User: How can a minibinder cover a helical surface where greasy side chains lie among glutamates, without burying those charges unpaired? The target is an ABM domain-containing protein from Chloroflexota.

Target sequence: MPIYKTARFQVREDAIEIAKVAIETFVATVKAKEPKTLYYTSWQERDGPSRFLHHFAFEDEVAEQFHRETEWVQEFVSILYPTLVSDGVEFIDYIAVATTQR

Starting binder: SEKEEIKEELKGKSPAEKRRVVLKYFFEKIFADRKYVEKKLAEKGFTLKDVFNPDKLTADELYDLYMKAFIN

The two are predicted to dock like this:
Amino acid sequence: MPIYKTARFQVREDAIEIAKVAIETFVATVKAKEPKTLYYTSWQERDGPSRFLHHFAFEDEVAEQFHRETEWVQEFVSILYPTLVSDGVEFIDYIAVATTQR
Amino acid sequence: SEKEEIKEELKGKSPAEKRRVVLKYFFEKIFADRKYVEKKLAEKGFTLKDVFNPDKLTADELYDLYMKAFIN
């Protein structure tokens, strides 16, 4: 059963550009190396550019565990977390209801 | 060949855009092996903190550092 998650966070204003480059590189790495990560999408809020939403999904729990254990995820966390304002990252799990995606 | 590919990607870009491109290549190496990147930078007298600080290195200096550390 697929696992759907979001991660919501806010970076310091002086860290927006470095966070965006790190995110772009990270997402490209996930695309190249995680065939069982169904998708990984990063959105930056248009009117609050320090705030981000990542929406991603795994094929199953095994795929999710693989993702968590990779060195590129651990390195991304080590780069991103020092850029965050004090609240950290909010993770929420979802159950799919409907989508227009094929 | 990597040197030529990066040079082509930098053509026609502003200093800010060039810095972003070079940082992308740094992150690719960091995600593969952070300790190796830190070692190569230290051999040249730099840290990851220096790489991330636009007040320490211009885009051209960052490019030169990447080439010296990883391409030669």

Expert: It needs nonpolar side chains that fit the patch, and polar partners around it. Every structure and outcome here is computed, not measured. The binder's second helix lies across target I18, V21, A22, T25, F26, F76 and I79, while binder R20 pairs with target E17 and E24, and binder R34 with target E75. All substitutions are in the binder.

User: What do F27I and I30L do? F27 rests on target I18, V21, A22, T25 and I79, and I30 grazes E75 and I79.

Expert: They are predicted to stabilize the complex, so this mutant becomes the working design. I27 keeps the ring's partners except I18, and L30 settles against target E75. The aliphatic pair may fit better, though neither substitution can be credited alone.

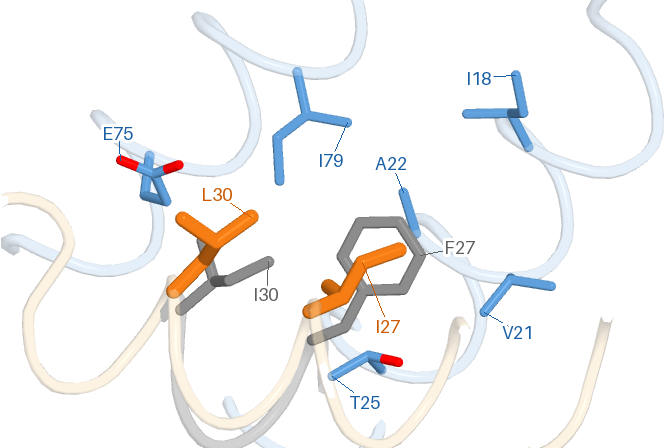
F27I and I30L near target V21, A22, T25, E75 and I79, with old side chains gray, new ones orange and target residues blue. Only one of the repeated predictions is pictured each time, with dashes for its possible hydrogen bonds; the text follows the consensus of the predictions, so the two can differ.

User: And K18R with D55S? Neither old residue has a steady target contact.

Expert: The prediction is a more stable complex, and both are kept. The new residues also stay off the target. Binder L30 gains target I79 and R34 loses a hydrogen bond to target S78, which does not clearly explain the improvement.

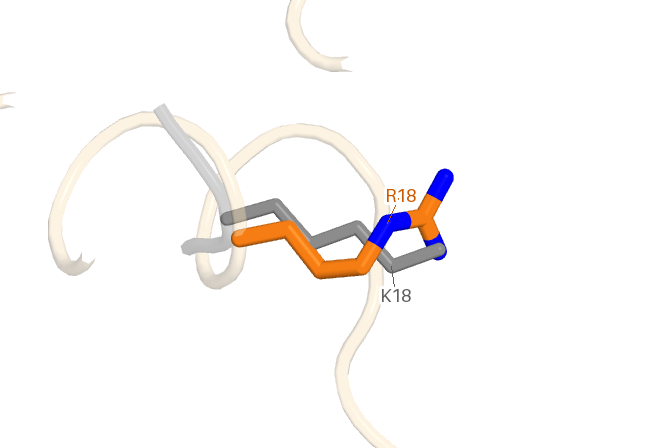
K18R, with no target residue close enough to draw.

User: What about K7E, D33N, K44Q and F52L? Of these, only F52 touches the target, at I18.

Expert: Together they are predicted to stabilize the complex and join the working design. L52 still meets I18, while binder R20, K24 and P54 gain packing on target E17, V21 and D14, respectively. A smaller residue at 52 may let the binder sit closer, but its effect is not isolated.

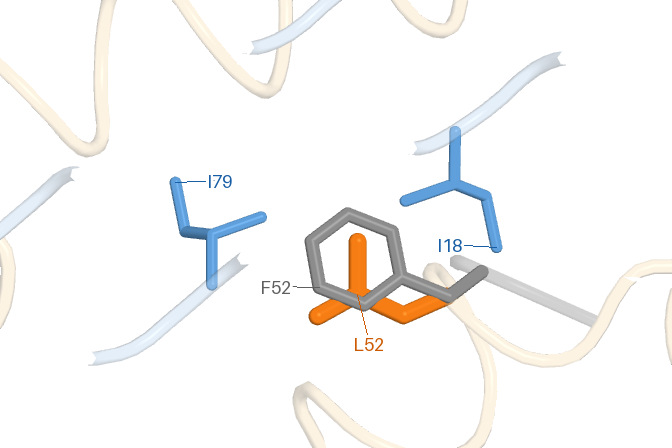
F52L beside target I18 and I79.

User: Suppose K24V comes with I27V. K24 lies against target V21, and I27 against V21, A22 and T25.

Expert: Strong destabilization is predicted, with no reliable binding arrangement, so neither is kept. Both side chains shorten and may no longer reach V21. Valine is also a poor helix former.

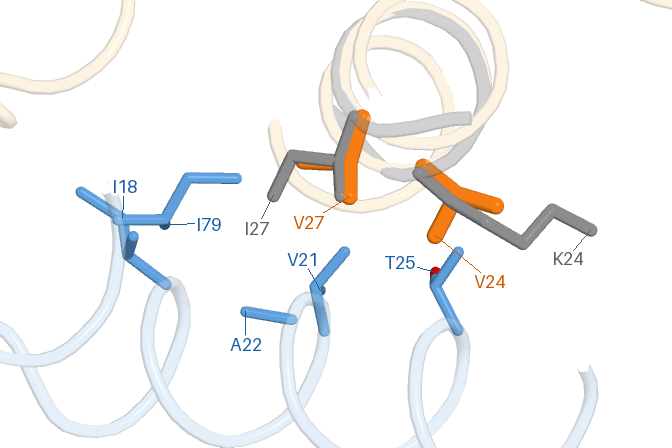
I27V and K24V near target V21, A22 and T25.

User: How do L30N, F31V, L52A and P54L fare? L30 touches target I79, L52 touches I18 and P54 touches D14. F31 nestles among target T25, F26, W72, E75, F76 and I79.

Expert: This mutant is predicted to destabilize the complex severely and is dropped. Its placement is too uncertain to read contacts from. Losing nonpolar surface at 30, 31 and 52 together is a plausible cause.

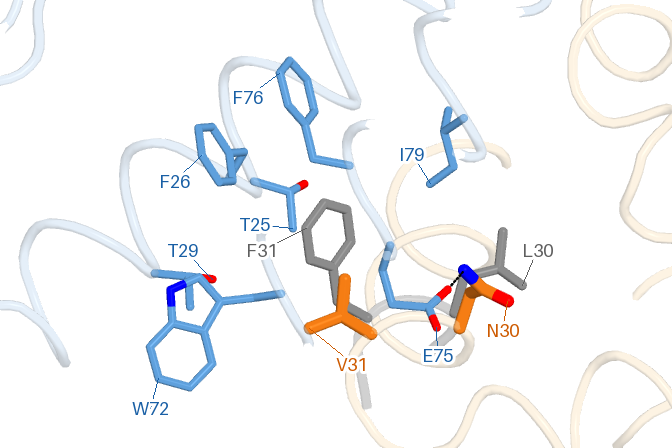
F31V and L30N near target F26, W72, F76 and I79.

User: Take K24M, I27M, E28L and F31Y. K24 and I27 share target V21, E28 brushes T25, and F31 occupies its aromatic pocket.

Expert: The complex is predicted to be much less stable, so the working design stands. Yet M24 adds target E24, M27 adds I18 and I79, L28 packs on T25, and Y31 hydrogen-bonds to the backbone of A22. Binder R34 regains target S78, while P54 loses D14. The contacts do not explain the outcome, though burying tyrosine's hydroxyl could cost more than its bond repays.

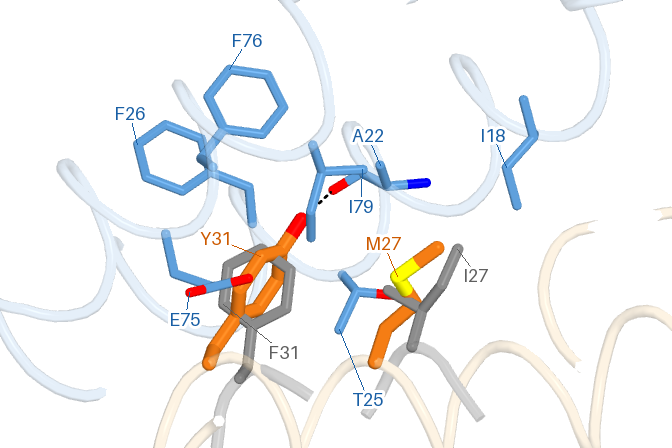
F31Y and I27M near target I18, A22, T25, F26 and I79.

User: What follows from E28N and F31Q, where E28 skims target T25 and F31 meets F26, W72 and F76?

Expert: They are predicted to destabilize the complex greatly, leaving no dependable model of the interface, and are discarded. Glutamine probably suits a greasy pocket poorly, although asparagine could also weaken the helix.

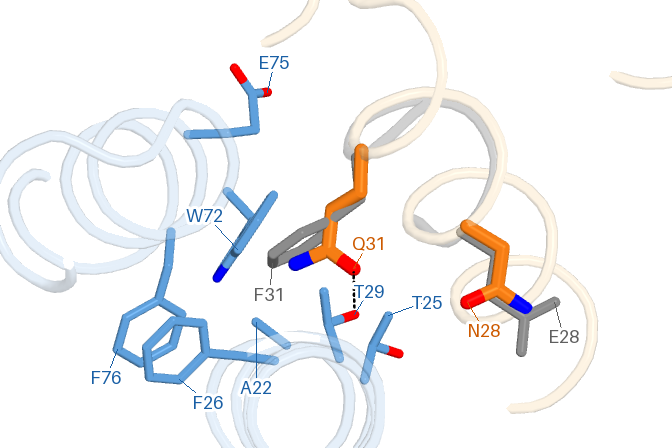
F31Q and E28N near target T25, F26, W72 and F76.

User: And L30M with R34H? L30 leans on target I79, and R34 forms a salt bridge with E75.

Expert: A large predicted destabilization rules the pair out. The binder shifts: H34 has no steady partner, M30 moves to target I18, and L52 trades I18 for I79. Binder R20 and I27 lose packing on target E17 and A22. Histidine, shorter and mostly neutral, probably cannot anchor this edge as arginine does.

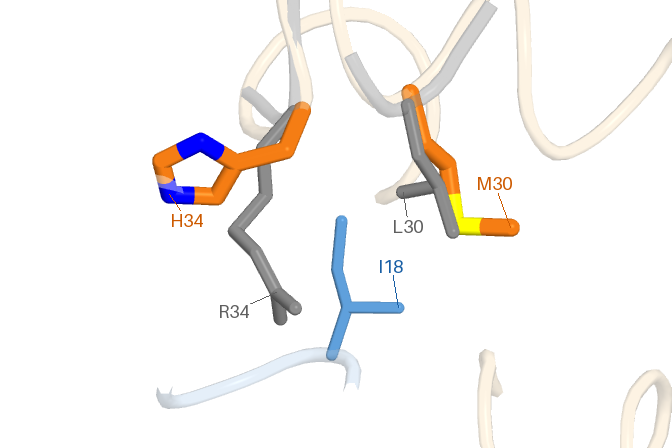
R34H and L30M near target I18, with the old binder overlaid on the new pose.

User: Consider I27L and L30A. I27 covers target V21, A22 and T25, and L30 covers I79.

Expert: These are predicted to destabilize the complex sharply and are not retained. L27 keeps the same partners, but A30 only grazes target E75. Binder L52 and P54 gain target I79 and I18, while R20, K24 and F31 lose packing on E17, V21 and W72. Alanine may be too small, or leucine's different branching may disturb the fit.

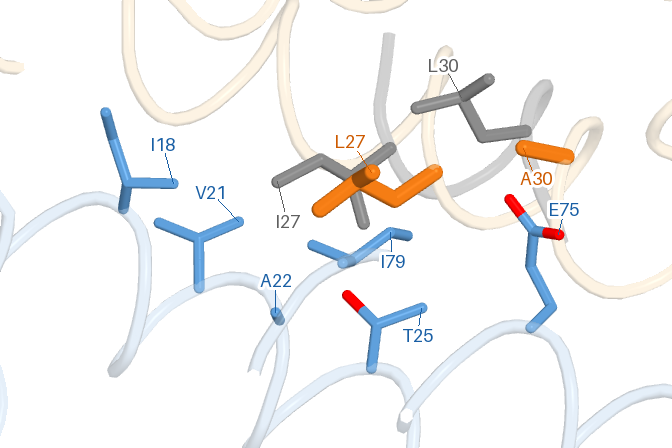
I27L and L30A near target V21, A22, T25, E75 and I79.

User: What of E43K and L48I, at positions without steady target contacts?

Expert: Stabilization is predicted, and both enter the working design. Neither new residue engages the target, but binder L52 now packs on target I79 and P54 on I18. An indirect adjustment of the binder's helices may be responsible.

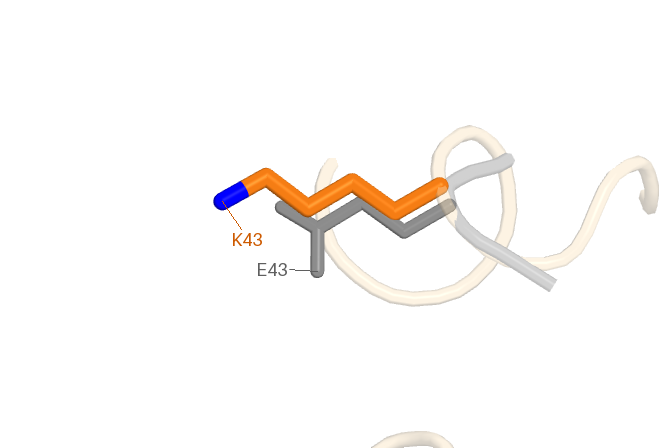
E43K, with no target residue within drawing range.

User: And L10I with K29R? Those positions also lack steady target contacts.

Expert: Predicted stability is essentially unchanged, so the working design stays. The new residues remain off the target. A salt bridge that the working design makes from binder R19 to target E17 disappears, suggesting that it is dispensable.

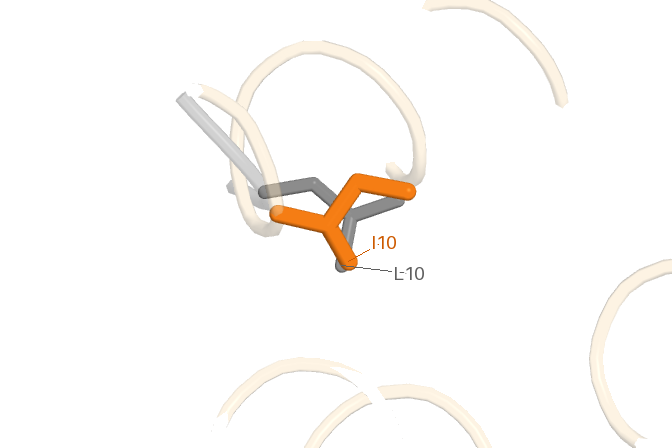
L10I, with no target residue near enough to show.

User: What happens with R34Y and L52M? R34 pairs with target E75, and L52 rests on I79.

Expert: They are predicted to destabilize the complex heavily, with no credible docking, and are left behind. Tyrosine, like histidine, would forfeit the charge pair, though methionine may contribute.

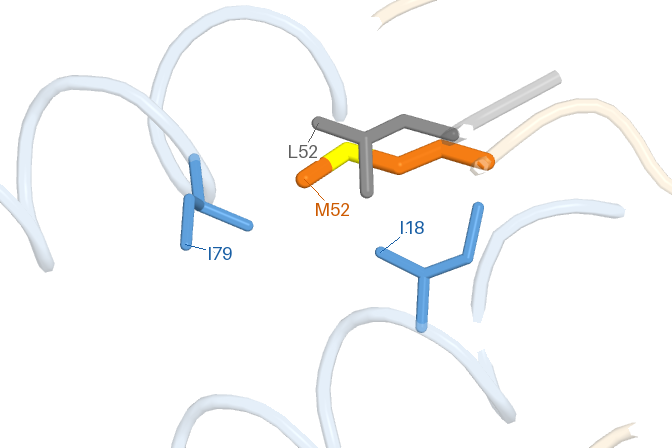
L52M near target I18 and I79, overlaid on the earlier design's pose.

User: How about L23F and P54I? L23 touches target I18, and P54 touches D14 and I18.

Expert: The predicted complex is far less stable, so neither is adopted. F23 keeps I18, but I54 holds only D14. Binder I27 trades target A22 for I79, and R19 loses its salt bridge. The ring may crowd I18, or the loop may need proline's rigidity.

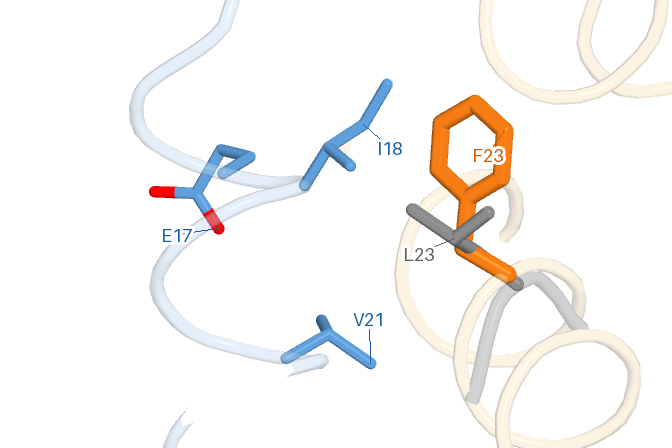
L23F near target E17, I18 and V21.

User: And L23F alongside R19M, E28I and L30Q? In that order, the old residues meet target I18, E17, T25 (faintly) and I79.

Expert: This set is predicted to destabilize the complex markedly and is set aside. The binder moves, with F23 still on I18, M19 unengaged, I28 skimming T25 and Q30 hydrogen-bonded to target E75. Binder F31 loses target I79, and P54 loses D14 and I18. The polar bond seemingly cannot offset the lost packing.

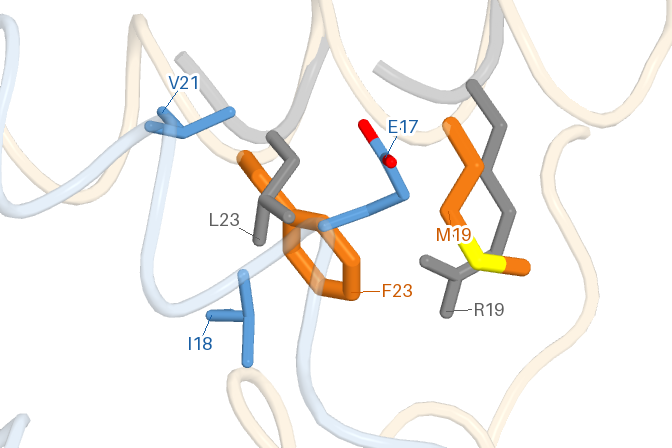
L23F and R19M near target E17, I18 and V21.

User: What do R20W and P54Y do? R20 packs on target E17 and V21 and pairs with E24, while P54 lies on D14 and I18.

Expert: They bring a large predicted destabilization and are not carried forward. W20 packs on target E17, K20 and V21 but cannot form the salt bridge. Y54 trades I18 for E17, and binder K24 loses V21. Aromatic bulk probably suits this acidic edge poorly.

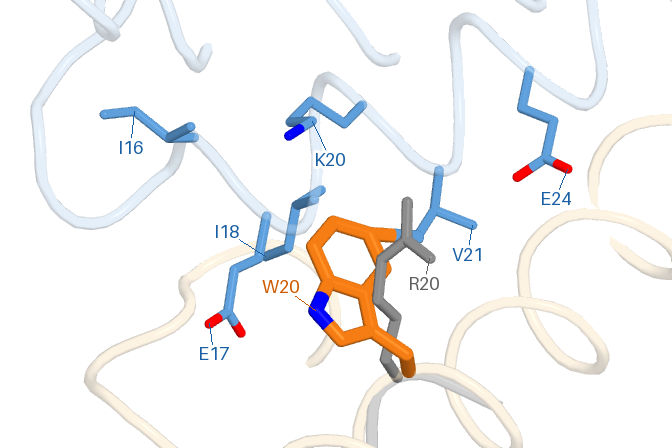
R20W near target E17, K20, V21 and E24.

User: And R20Y, F31V, R34Q and P54F? The arginines pair with target E24 and E75, F31 fills the pocket by F26, and P54 meets D14 and I18.

Expert: The mutant is predicted to destabilize the complex profoundly, with no trustworthy placement, and is rejected. Removing both charge pairs and the central ring likely leaves little to orient the binder.

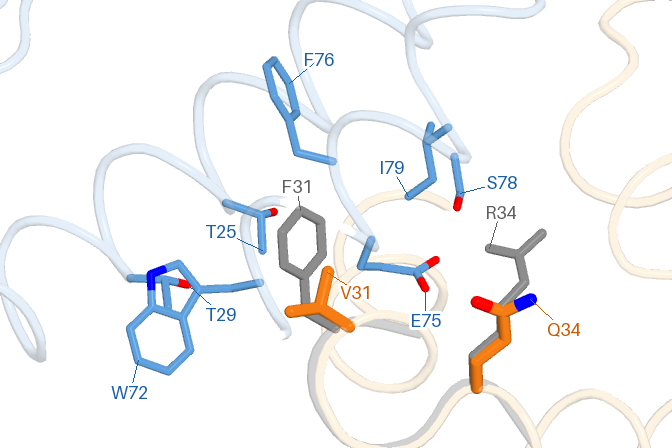
F31V and R34Q near target W72, E75, F76 and I79, overlaid on the earlier design's pose.

User: Which design is best overall?

Expert: The one carrying K7E, K18R, F27I, I30L, D33N, E43K, K44Q, L48I, F52L and D55S. It is predicted to form a far more stable complex than the start, with a confidently modelled interface.

Final binder: SEKEEIEEELKGKSPAERRRVVLKYFIEKLFANRKYVEKKLAKQGFTIKDVLNPSKLTADELYDLYMKAFIN

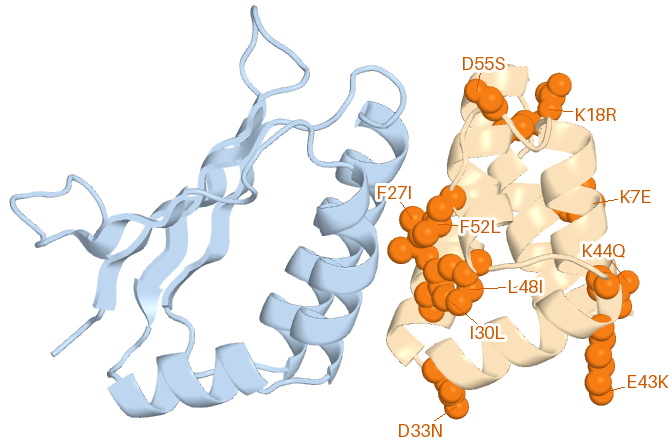
The final complex, with the target pale blue, the binder pale orange and side chains that differ from the start as orange spheres.

User: What does this target want from a binder?

Expert: The predictions favor a closely fitted nonpolar center flanked by positive charges. Binder F31 sits among target F26, W72, F76 and I79, supported by medium-sized aliphatic residues: I27 on V21, A22 and T25, L23 on I18, and L30 and L52 on I79. Binder K24 lays its long chain on target V21, and compact P54 covers D14 and I18. At the edges, binder R20 and R34 pair with target E24 and E75.

The predictions disfavor shrinking the central side chains or making them polar, replacing those arginines with neutral residues, and placing aromatic rings at binder 23 or 54. Extra contacts alone do not ensure improvement, while substitutions away from the interface can help. Because every mutant combines substitutions, each positional preference remains an inference.